# Side-chain changes in a minibinder against ParE

The target is the plasmid stabilization system protein ParE from Flavobacteriales.

Target sequence: MEIRWSNFALQDLEQIEDYIGNRFTYKEYQKFIEILNRKIELIVDRKVIFQKLEQSSDYNKLLITEQTTLIYKLETKYLKILRLYNNYQNEDKKFVIDDL

Starting binder sequence: QGPDVKNPFPFFLLQRVVRVAADMAASGRKQSAADIRIILDFLRTLLRELEKRGDLDDPDTRALIARTRELIAIYERKLPRAEARDAAARRQ

Folding the sequences together gives this model.
Amino acid sequence: MEIRWSNFALQDLEQIEDYIGNRFTYKEYQKFIEILNRKIELIVDRKVIFQKLEQSSDYNKLLITEQTTLIYKLETKYLKILRLYNNYQNEDKKFVIDDL
Amino acid sequence: QGPDVKNPFPFFLLQRVVRVAADMAASGRKQSAADIRIILDFLRTLLRELEKRGDLDDPDTRALIARTRELIAIYERKLPRAEARDAAARRQ
């Protein structure tokens, strides 16, 4: 299974890393990356319920941390990581999904 | 080989974790001896896994190994300095 990150997901991750780096230690950054990776492994291994982003959406969501939700799409050959959504900051919301 | 072993981080995430350790080393901020030991334990574990399971014909894997070794050496030099600072502070 190949894992592919959209450009928006890479920007989202960079913003999370900047936020963590300004407020937290390397150990806390490691913990976030470890949780993220473990949740991705659960998706790849099909050990989570594939909850839809919305009732008719082609995309799925999974809670990573209290602050962060993963938007993804699992296809036959690869897993697309599409967004890392900030659960508290996006009152304006407007996340755009770039479907790889 | 052992494809049934639990997956390490995807290679992309390993590169980011190593980059963050490098940024911290270059930042001019002083780390405590305890923090440096945490970073060293991670980097040493990563190096062992890359050398054991990594595709050593892949130049990106070889580059990550080399970078990880370099950071281990940097943090190994930082550790006794941090320990000396802790000891000097206790003499006050």
């Amino acid at each position: 299974m190949e894992i592919r990150w959209s450009n928006f997901a890479l920007q989202d991750l960079e913003q999370i890393e900047d936020y963590i780096g300004n407020r937290f230690t390397y150990k806390e950054y490691q913990k976030f990356i470890e949780i993220l990776n473990r949740k991705i492994e659960l998706i790849v291994d099909r050990k989570v319920i594939f909850q839809k982003l919305e009732q008719s959406s082609d995309y799925n969501k999974l809670l990573i941390t209290e602050q962060t939700t993963l938007i993804y799409k699992l296809e036959t050959k690869y897993l697309k990581i599409l967004r890392l959504y900030n659960n508290y900051q996006n009152e304006d919301k407007k996340f755009v999904i770039d479907d790889l | 080989q052992g494809p049934d072993v639990k997956n390490p981080f995807p290679f992309f995430l390993l590169q980011r974790v190593v980059r963050v350790a490098a940024d911290m080393a270059a930042s001019g901020r002083k780390q405590s001896a305890a923090d440096i030991r945490i970073i060293l334990d991670f980097l040493r574990t990563l190096l062992r896994e890359l050398e054991k399971r990594g595709d050593l014909d892949d130049p990106d894997t070889r580059a990550l190994i080399a970078r990880t070794r370099e950071l281990i050496a940097i943090y190994e030099r930082k550790l006794p300095r941090a320990e000396a600072r802790d000891a000097a502070a206790r003499r006050q």

All structures here are computed rather than measured, so every effect on binding is a prediction.

## Helix 1 and the neighboring loops

The first variant changes binder arginine 16 to valine and arginine 29 to serine. Arg16, in helix 1, lies against target Leu13 and forms a salt bridge with Glu17, while loop residue Arg29 grazes target Gly21. Predicted affinity falls sharply relative to the starting design, which remains the template, the best design so far. No reliable bound arrangement emerges. Loss of the salt bridge is a plausible cause, although this variant cannot separate the mutations.

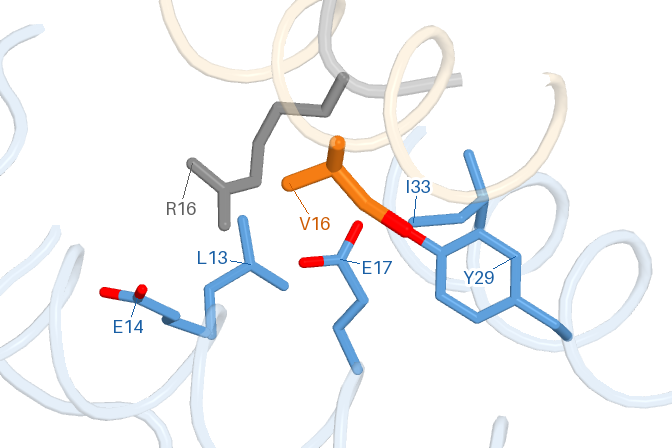
Arginine 16 to valine near target Leu13, Glu17 and Tyr29, with the old side chain gray, the new one orange and target residues blue. In every panel, a dashed line is a polar contact in that particular model; only those that persist from model to model count as bonds in the text.

Phenylalanine 9 to methionine and leucine 13 to isoleucine alter helix 1 residues that both touch target Ile33 and Asn37, with Phe9 also reaching Glu34. Per the model, the pair probably leaves affinity about the same, and the template stands. Met9 keeps only target Ile33, and Ile13 makes marginal contact. New packing of binder Arg16 on target Glu14, and binder Met24 on target Gly21, may compensate.

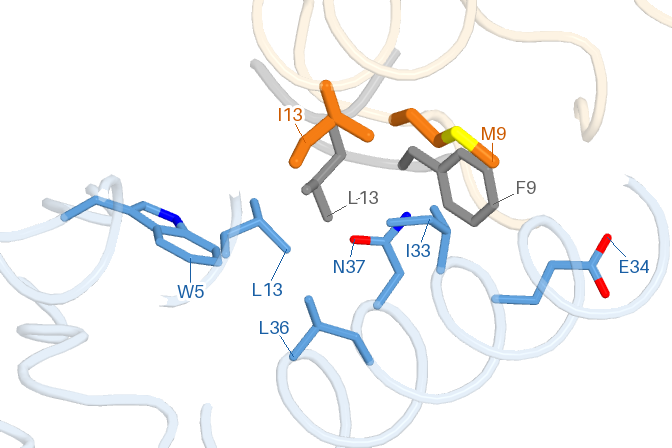
Phenylalanine 9 to methionine and leucine 13 to isoleucine near target Ile33, Glu34 and Asn37.

Leucine 13 to arginine replaces the binder side chain resting on target Ile33 and Asn37. Its predicted effect is to reduce binding greatly, and it is dropped. The binder has no dependable placement, probably because a long, charged side chain fits poorly against this largely nonpolar patch.

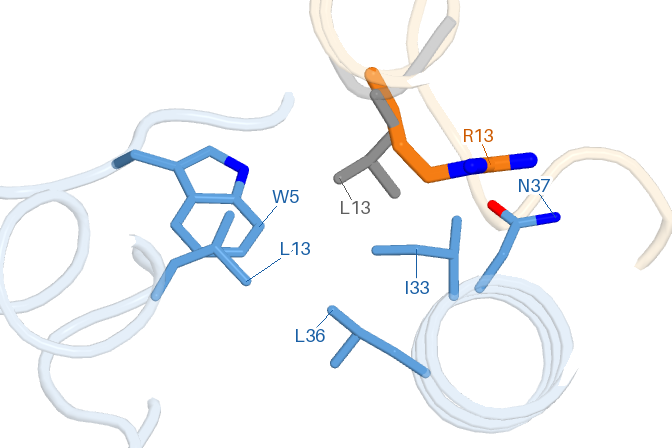
Leucine 13 to arginine, overlaid on the template's pose, near target Trp5, Ile33, Leu36 and Asn37.

Proline 10 to glutamine changes a helix 1 residue that only brushes target Asn37. The binder bearing it outperforms the template in the prediction and becomes the new template. Gln10 packs against target Asn37 and hydrogen-bonds to Glu41, while binder Phe9 gains target Trp5 and Ile81. The gain likely reflects an amide that reaches a polar partner unavailable to proline.

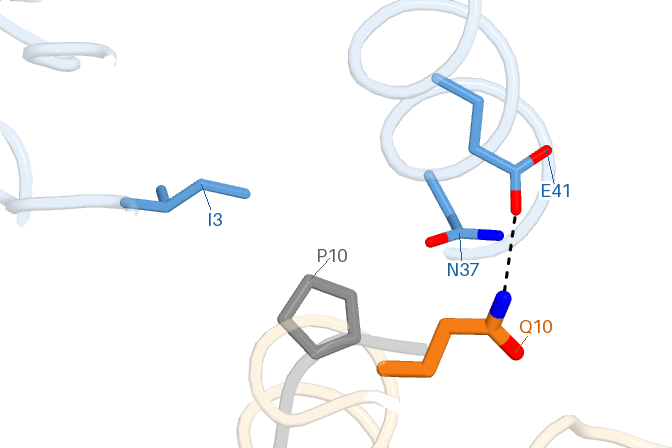
Proline 10 to glutamine near target Ile3, Asn37 and Glu41.

Arginine 16 to isoleucine is paired with arginine 19 to asparagine. Binder Arg16 contacts target Leu13 and Glu17, whereas Arg19 has no consistent partner. Computed affinity worsens greatly, and neither mutation is kept. The model finds no convincing complex, which again suggests a need for the Arg16 salt bridge, though Asn19 may contribute.

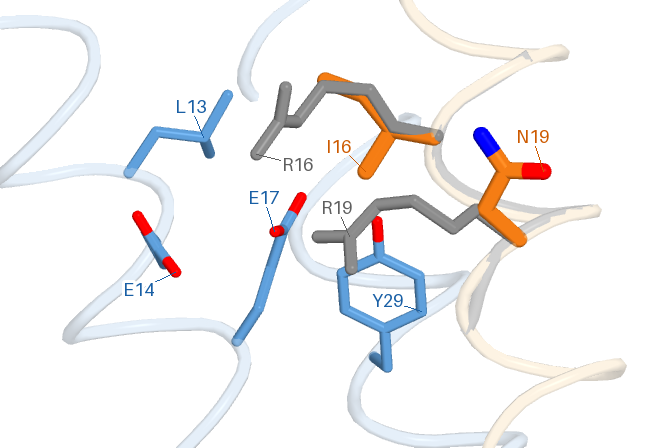
Arginine 16 to isoleucine and arginine 19 to asparagine, overlaid on the template's pose, near target Glu14 and Glu17.

The next variant changes leucine 13 to serine and arginine 29 to phenylalanine. Binder Leu13 sits against target Ile33 and Asn37, and Arg29 now hydrogen-bonds to the backbone of target Gly21. Predicted affinity drops far below that of the template, which is retained. No bound position is well defined. Small, polar serine may leave target Ile33 uncovered, but the loop mutation could also matter.

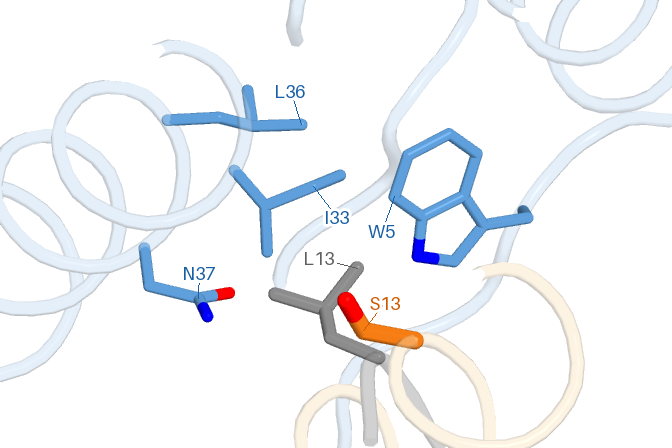
Leucine 13 to serine near target Trp5, Ile33, Leu36 and Asn37.

Leucine 13 to valine shortens the same binder contact with target Ile33 and Asn37. According to the model, affinity probably changes little, and leucine stays. Val13 touches only target Asn37, and binder Phe9 loses target Trp5 and Ile81. New salt bridges from binder Arg19 to target Glu14 and Asp18 may offset the thinner packing.

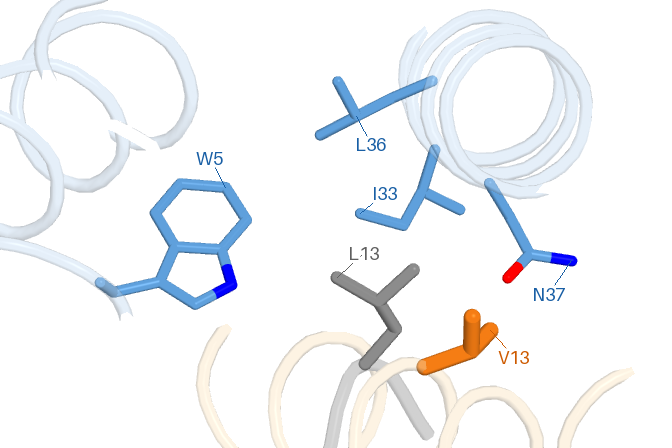
Leucine 13 to valine near target Trp5, Ile33, Leu36 and Asn37.

Proline 3 to leucine affects the binder's N-terminal loop, where the proline has no lasting target contact. What the mutation does, in the model, is boost binding greatly, and it enters the template. Leu3 also lacks a steady partner, so its own contacts do not explain the result. Elsewhere, binder Met24 gains target Thr25 and binder Asp35 bonds to the backbone of target Lys27, while binder Phe9 and Phe42 lose some packing. The effect may be indirect.

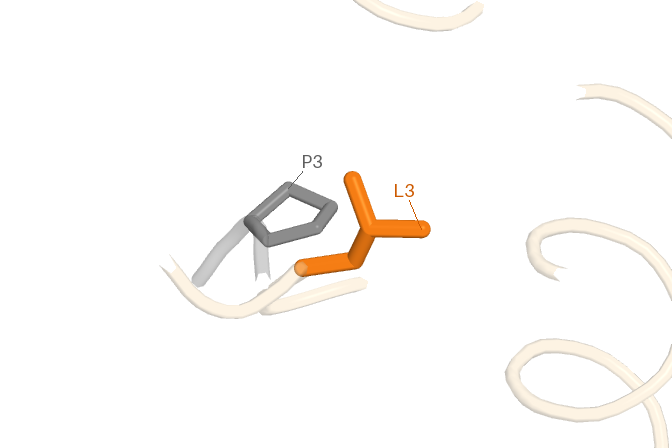
Proline 3 to leucine, with no target residue close enough to draw.

Leucine 13 to phenylalanine puts a ring where the binder's leucine meets target Ile33 and Asn37. This binder is predicted to underperform the template and is set aside. Phe13 keeps both contacts and adds target Trp5 and Leu36, but binder Phe9 loses Trp5. The two binder rings may compete for one surface.

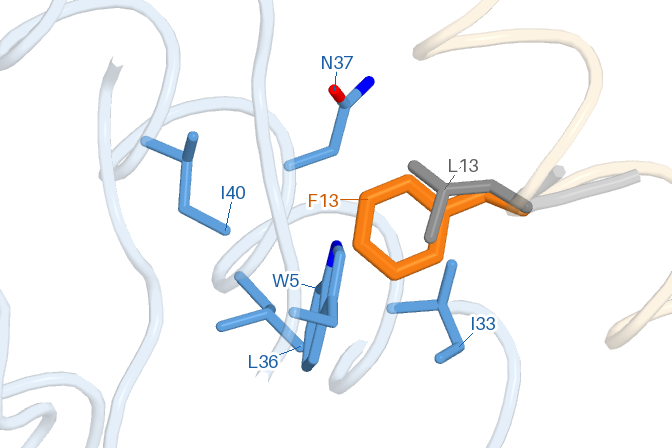
Leucine 13 to phenylalanine near target Trp5, Ile33, Leu36 and Asn37.

## The surface around target Tyr26

Isoleucine 39 to tryptophan enlarges a helix 2 residue that leans on target Tyr26. Modeled affinity worsens greatly, so isoleucine remains. Trp39 still touches Tyr26, now joined by binder Ile38 and Phe42. However, binder Val17 loses its backbone hydrogen bond to that tyrosine, and Val20 loses its packing there. The bulky indole probably disturbs the fit of Tyr26 against helix 1.

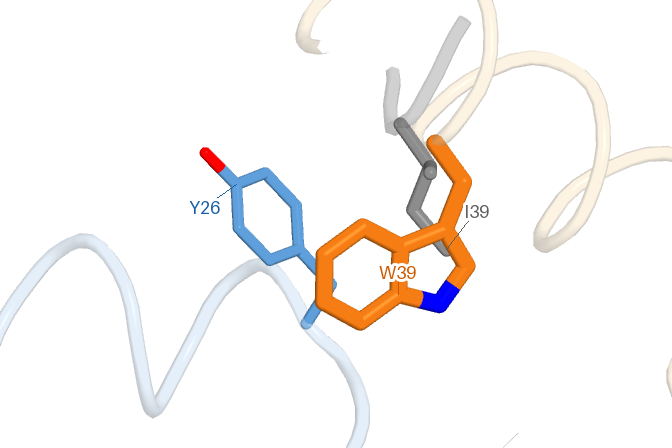
Isoleucine 39 to tryptophan beside target Tyr26.

Valine 17 to methionine comes with arginine 19 to tyrosine, both in helix 1. Val17 contacts target Tyr26, Tyr29 and Ile33, and Arg19 now forms a salt bridge with target Glu17. Predicted affinity increases, and both mutations join the template. Met17 keeps the backbone hydrogen bond to target Tyr26 and lies across Tyr29, Gln30 and Ile33, while Tyr19 merely skims target Glu14 and Glu17. Binder Leu3 also reaches target Asn37. Flexible methionine may follow the target helix better, but neither mutation is tested alone.

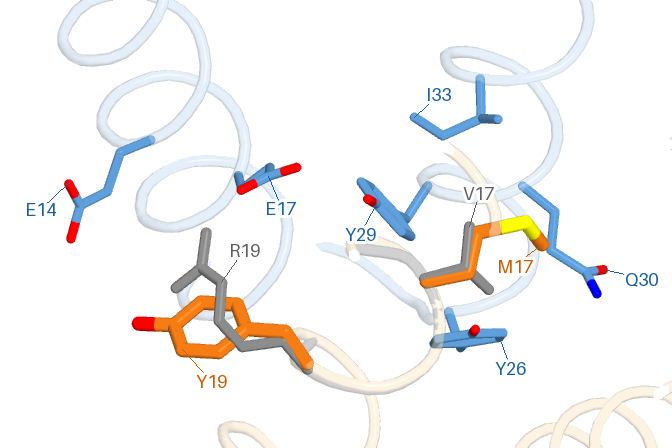
Valine 17 to methionine and arginine 19 to tyrosine near target Glu17, Tyr26, Tyr29 and Gln30.

Arginine 29 to valine is combined with aspartate 35 to isoleucine. Binder Arg29 hydrogen-bonds to the target backbone at Gly21, Asn22 and Phe24, and Asp35, in helix 2, does so at Tyr26 and Lys27. Per the model, the pair probably lowers affinity, and it is not kept. Val29 has no stable contact, and Ile35 touches only target Thr25. Neither side chain can hydrogen-bond, which may explain the decline.

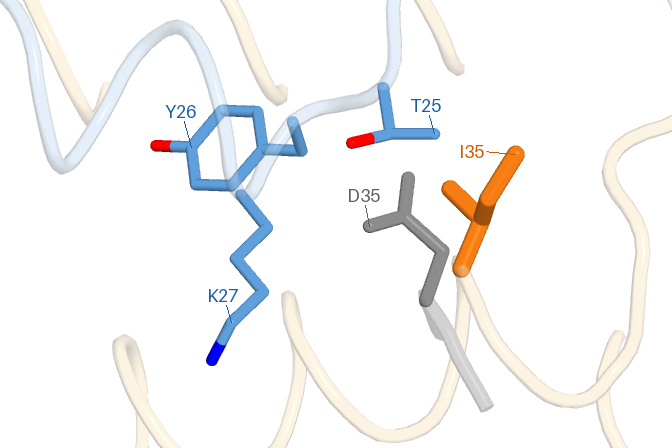
Aspartate 35 to isoleucine near target Thr25, Tyr26 and Lys27.

## The target's helices and the patch around Trp5

Arginine 16 to valine is now made alone. Binder Arg16 packs against target Leu13, pairs with Glu17 and bonds through its own backbone to Tyr29. The computed effect is to reduce binding greatly, and the template is unchanged. The model cannot place the binder reliably. This mutation is therefore sufficient for the loss, probably because valine has neither the reach nor the charge to engage Glu17.

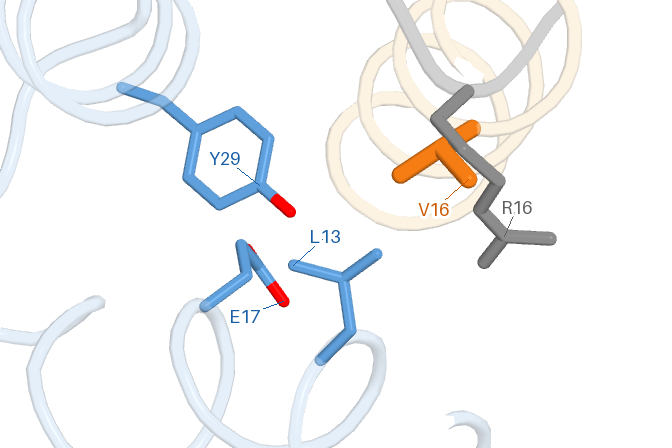
Arginine 16 to valine near target Leu13, Glu17 and Tyr29.

Phenylalanine 9 to tryptophan accompanies methionine 24 to valine. Binder Phe9 now nestles among target Ile3, Trp5, Ile40 and Ile81, and Met24 touches target Gly21 and Tyr26. The binder bearing both underperforms the template in the prediction and is dropped. Trp9 keeps target Ile3 and Ile40 but trades Trp5 and Ile81 for Glu41. Val24 makes no steady contact, and binder Asp35 loses its bond to target Lys27. An oversized ring, a shortened side chain or both could be responsible.

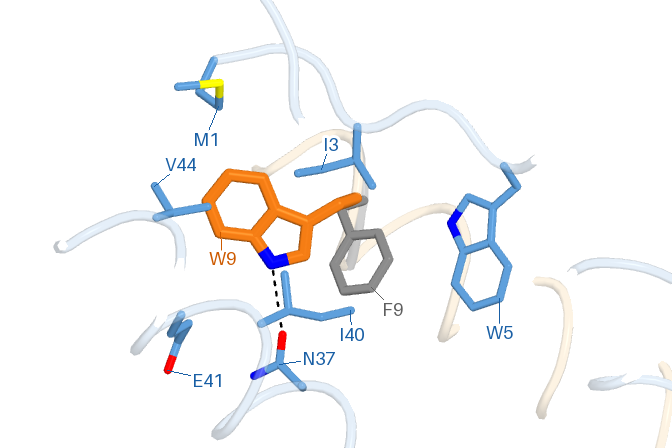
Phenylalanine 9 to tryptophan near target Ile3, Trp5, Ile40 and Glu41.

Phenylalanine 42 to isoleucine removes a helix 2 ring that touches target Tyr26. Predicted affinity is roughly maintained, and the template stays. Ile42 contacts target Tyr26 and Gln30, while binder Asp35 loses its hydrogen bonds to the target backbone. Gains and losses may balance, and a ring appears unnecessary here.

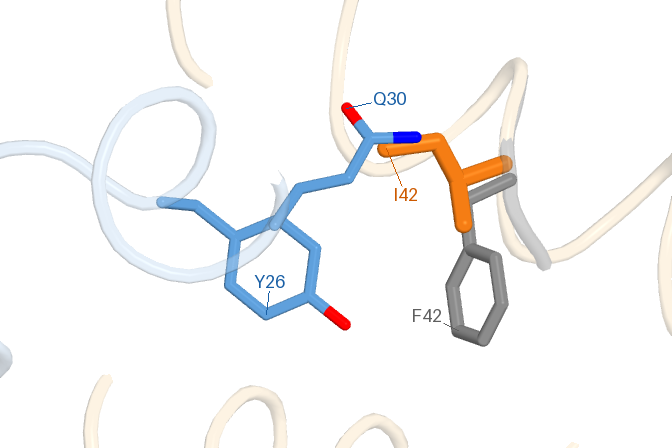
Phenylalanine 42 to isoleucine near target Tyr26 and Gln30.

Another variant changes leucine 3 to isoleucine and phenylalanine 12 to valine. Binder Leu3 touches target Asn37, and Phe12, in helix 1, spans target Trp5, Leu10 and Leu13. Predicted affinity decreases steeply relative to the template, and neither mutation is retained. Binder Ile3 has no steady partner, Val12 reaches only target Trp5, and binder Gln10 loses its bond to target Glu41. Reduced nonpolar coverage at position 12 is a likely cause, though it is not isolated.

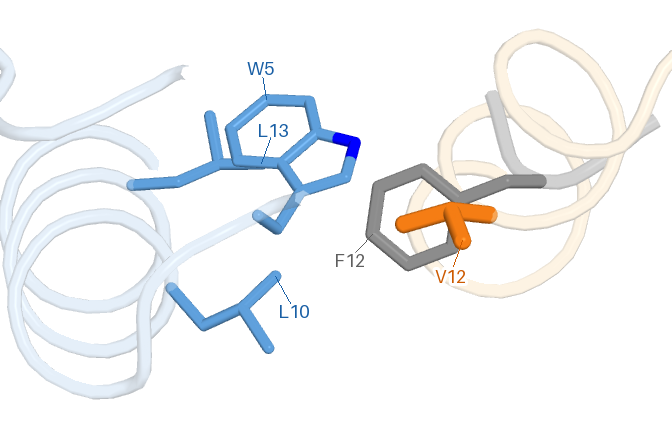
Phenylalanine 12 to valine near target Trp5, Leu10 and Leu13.

Arginine 16 to tyrosine substitutes a large, neutral ring for the binder residue contacting target Leu13, Glu17 and Tyr29. The model indicates that this probably lowers affinity severely, so arginine stays. No credible complex forms, suggesting that bulk and a hydroxyl cannot replace the positive charge.

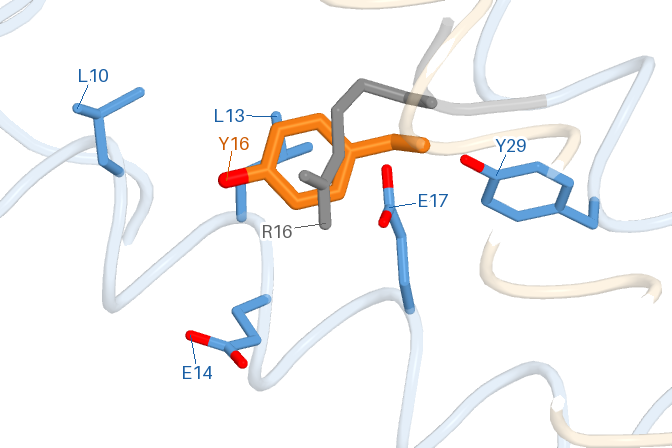
Arginine 16 to tyrosine near target Leu13, Glu14, Glu17 and Tyr29.

## The target backbone around Gly21

Arginine 29 to leucine changes the binder loop residue that bonds to the backbone of target Gly21, Asn22 and Phe24. Its predicted effect is to leave binding essentially as it was, and it is not adopted. Leu29 only brushes target Gly21 and Asn22. The lost hydrogen bonds may be worth little because water can satisfy the same groups.

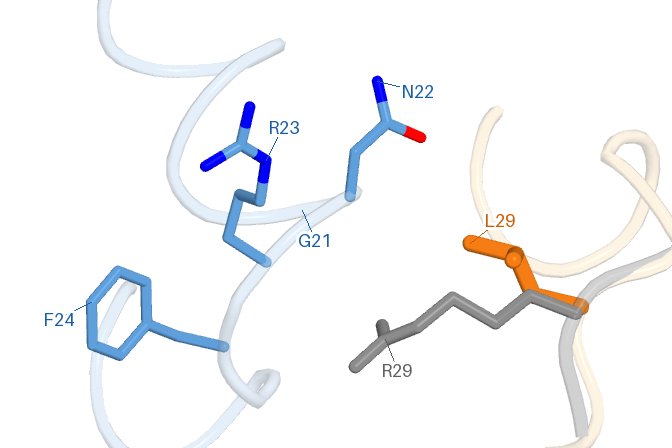
Arginine 29 to leucine near target Gly21, Asn22, Arg23 and Phe24.

## The whole interface

The best design carries proline 3 to leucine, proline 10 to glutamine, valine 17 to methionine and arginine 19 to tyrosine. It is predicted to bind far better than the start, with a confidently modeled interface.

Final binder sequence: QGLDVKNPFQFFLLQRMVYVAADMAASGRKQSAADIRIILDFLRTLLRELEKRGDLDDPDTRALIARTRELIAIYERKLPRAEARDAAARRQ

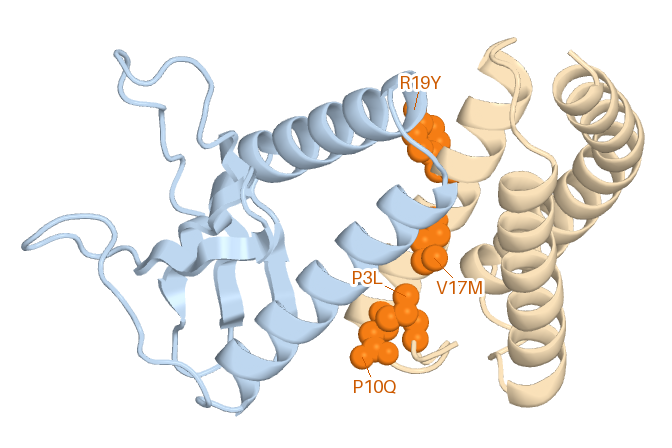
The final complex, with the target pale blue, the binder pale orange and side chains that differ from the start as orange spheres.

The predictions favor an interface carried by binder helix 1. Position 16 calls for arginine opposite target Glu17, and position 10 benefits from glutamine beside target Asn37 and Glu41. Phenylalanines at 9 and 12 cover the nonpolar surface around target Trp5, although neither is varied alone. Position 13 suits a medium aliphatic side chain such as leucine or valine. Binder Met17 and Tyr19 are favored as a pair, and Leu3 is strongly favored over proline for reasons the contacts leave open.

On binder helix 2, isoleucine at 39 fits against target Tyr26, and position 42 accepts phenylalanine or isoleucine. Binder Asp35 may help through hydrogen bonds to the target backbone, while loop position 29 tolerates leucine. The predictions disfavor the neutral replacements tried at 16, arginine or phenylalanine at 13, and tryptophan at 39. Serine at 13 and valine at 12 are also suspect, though each appears only alongside another mutation.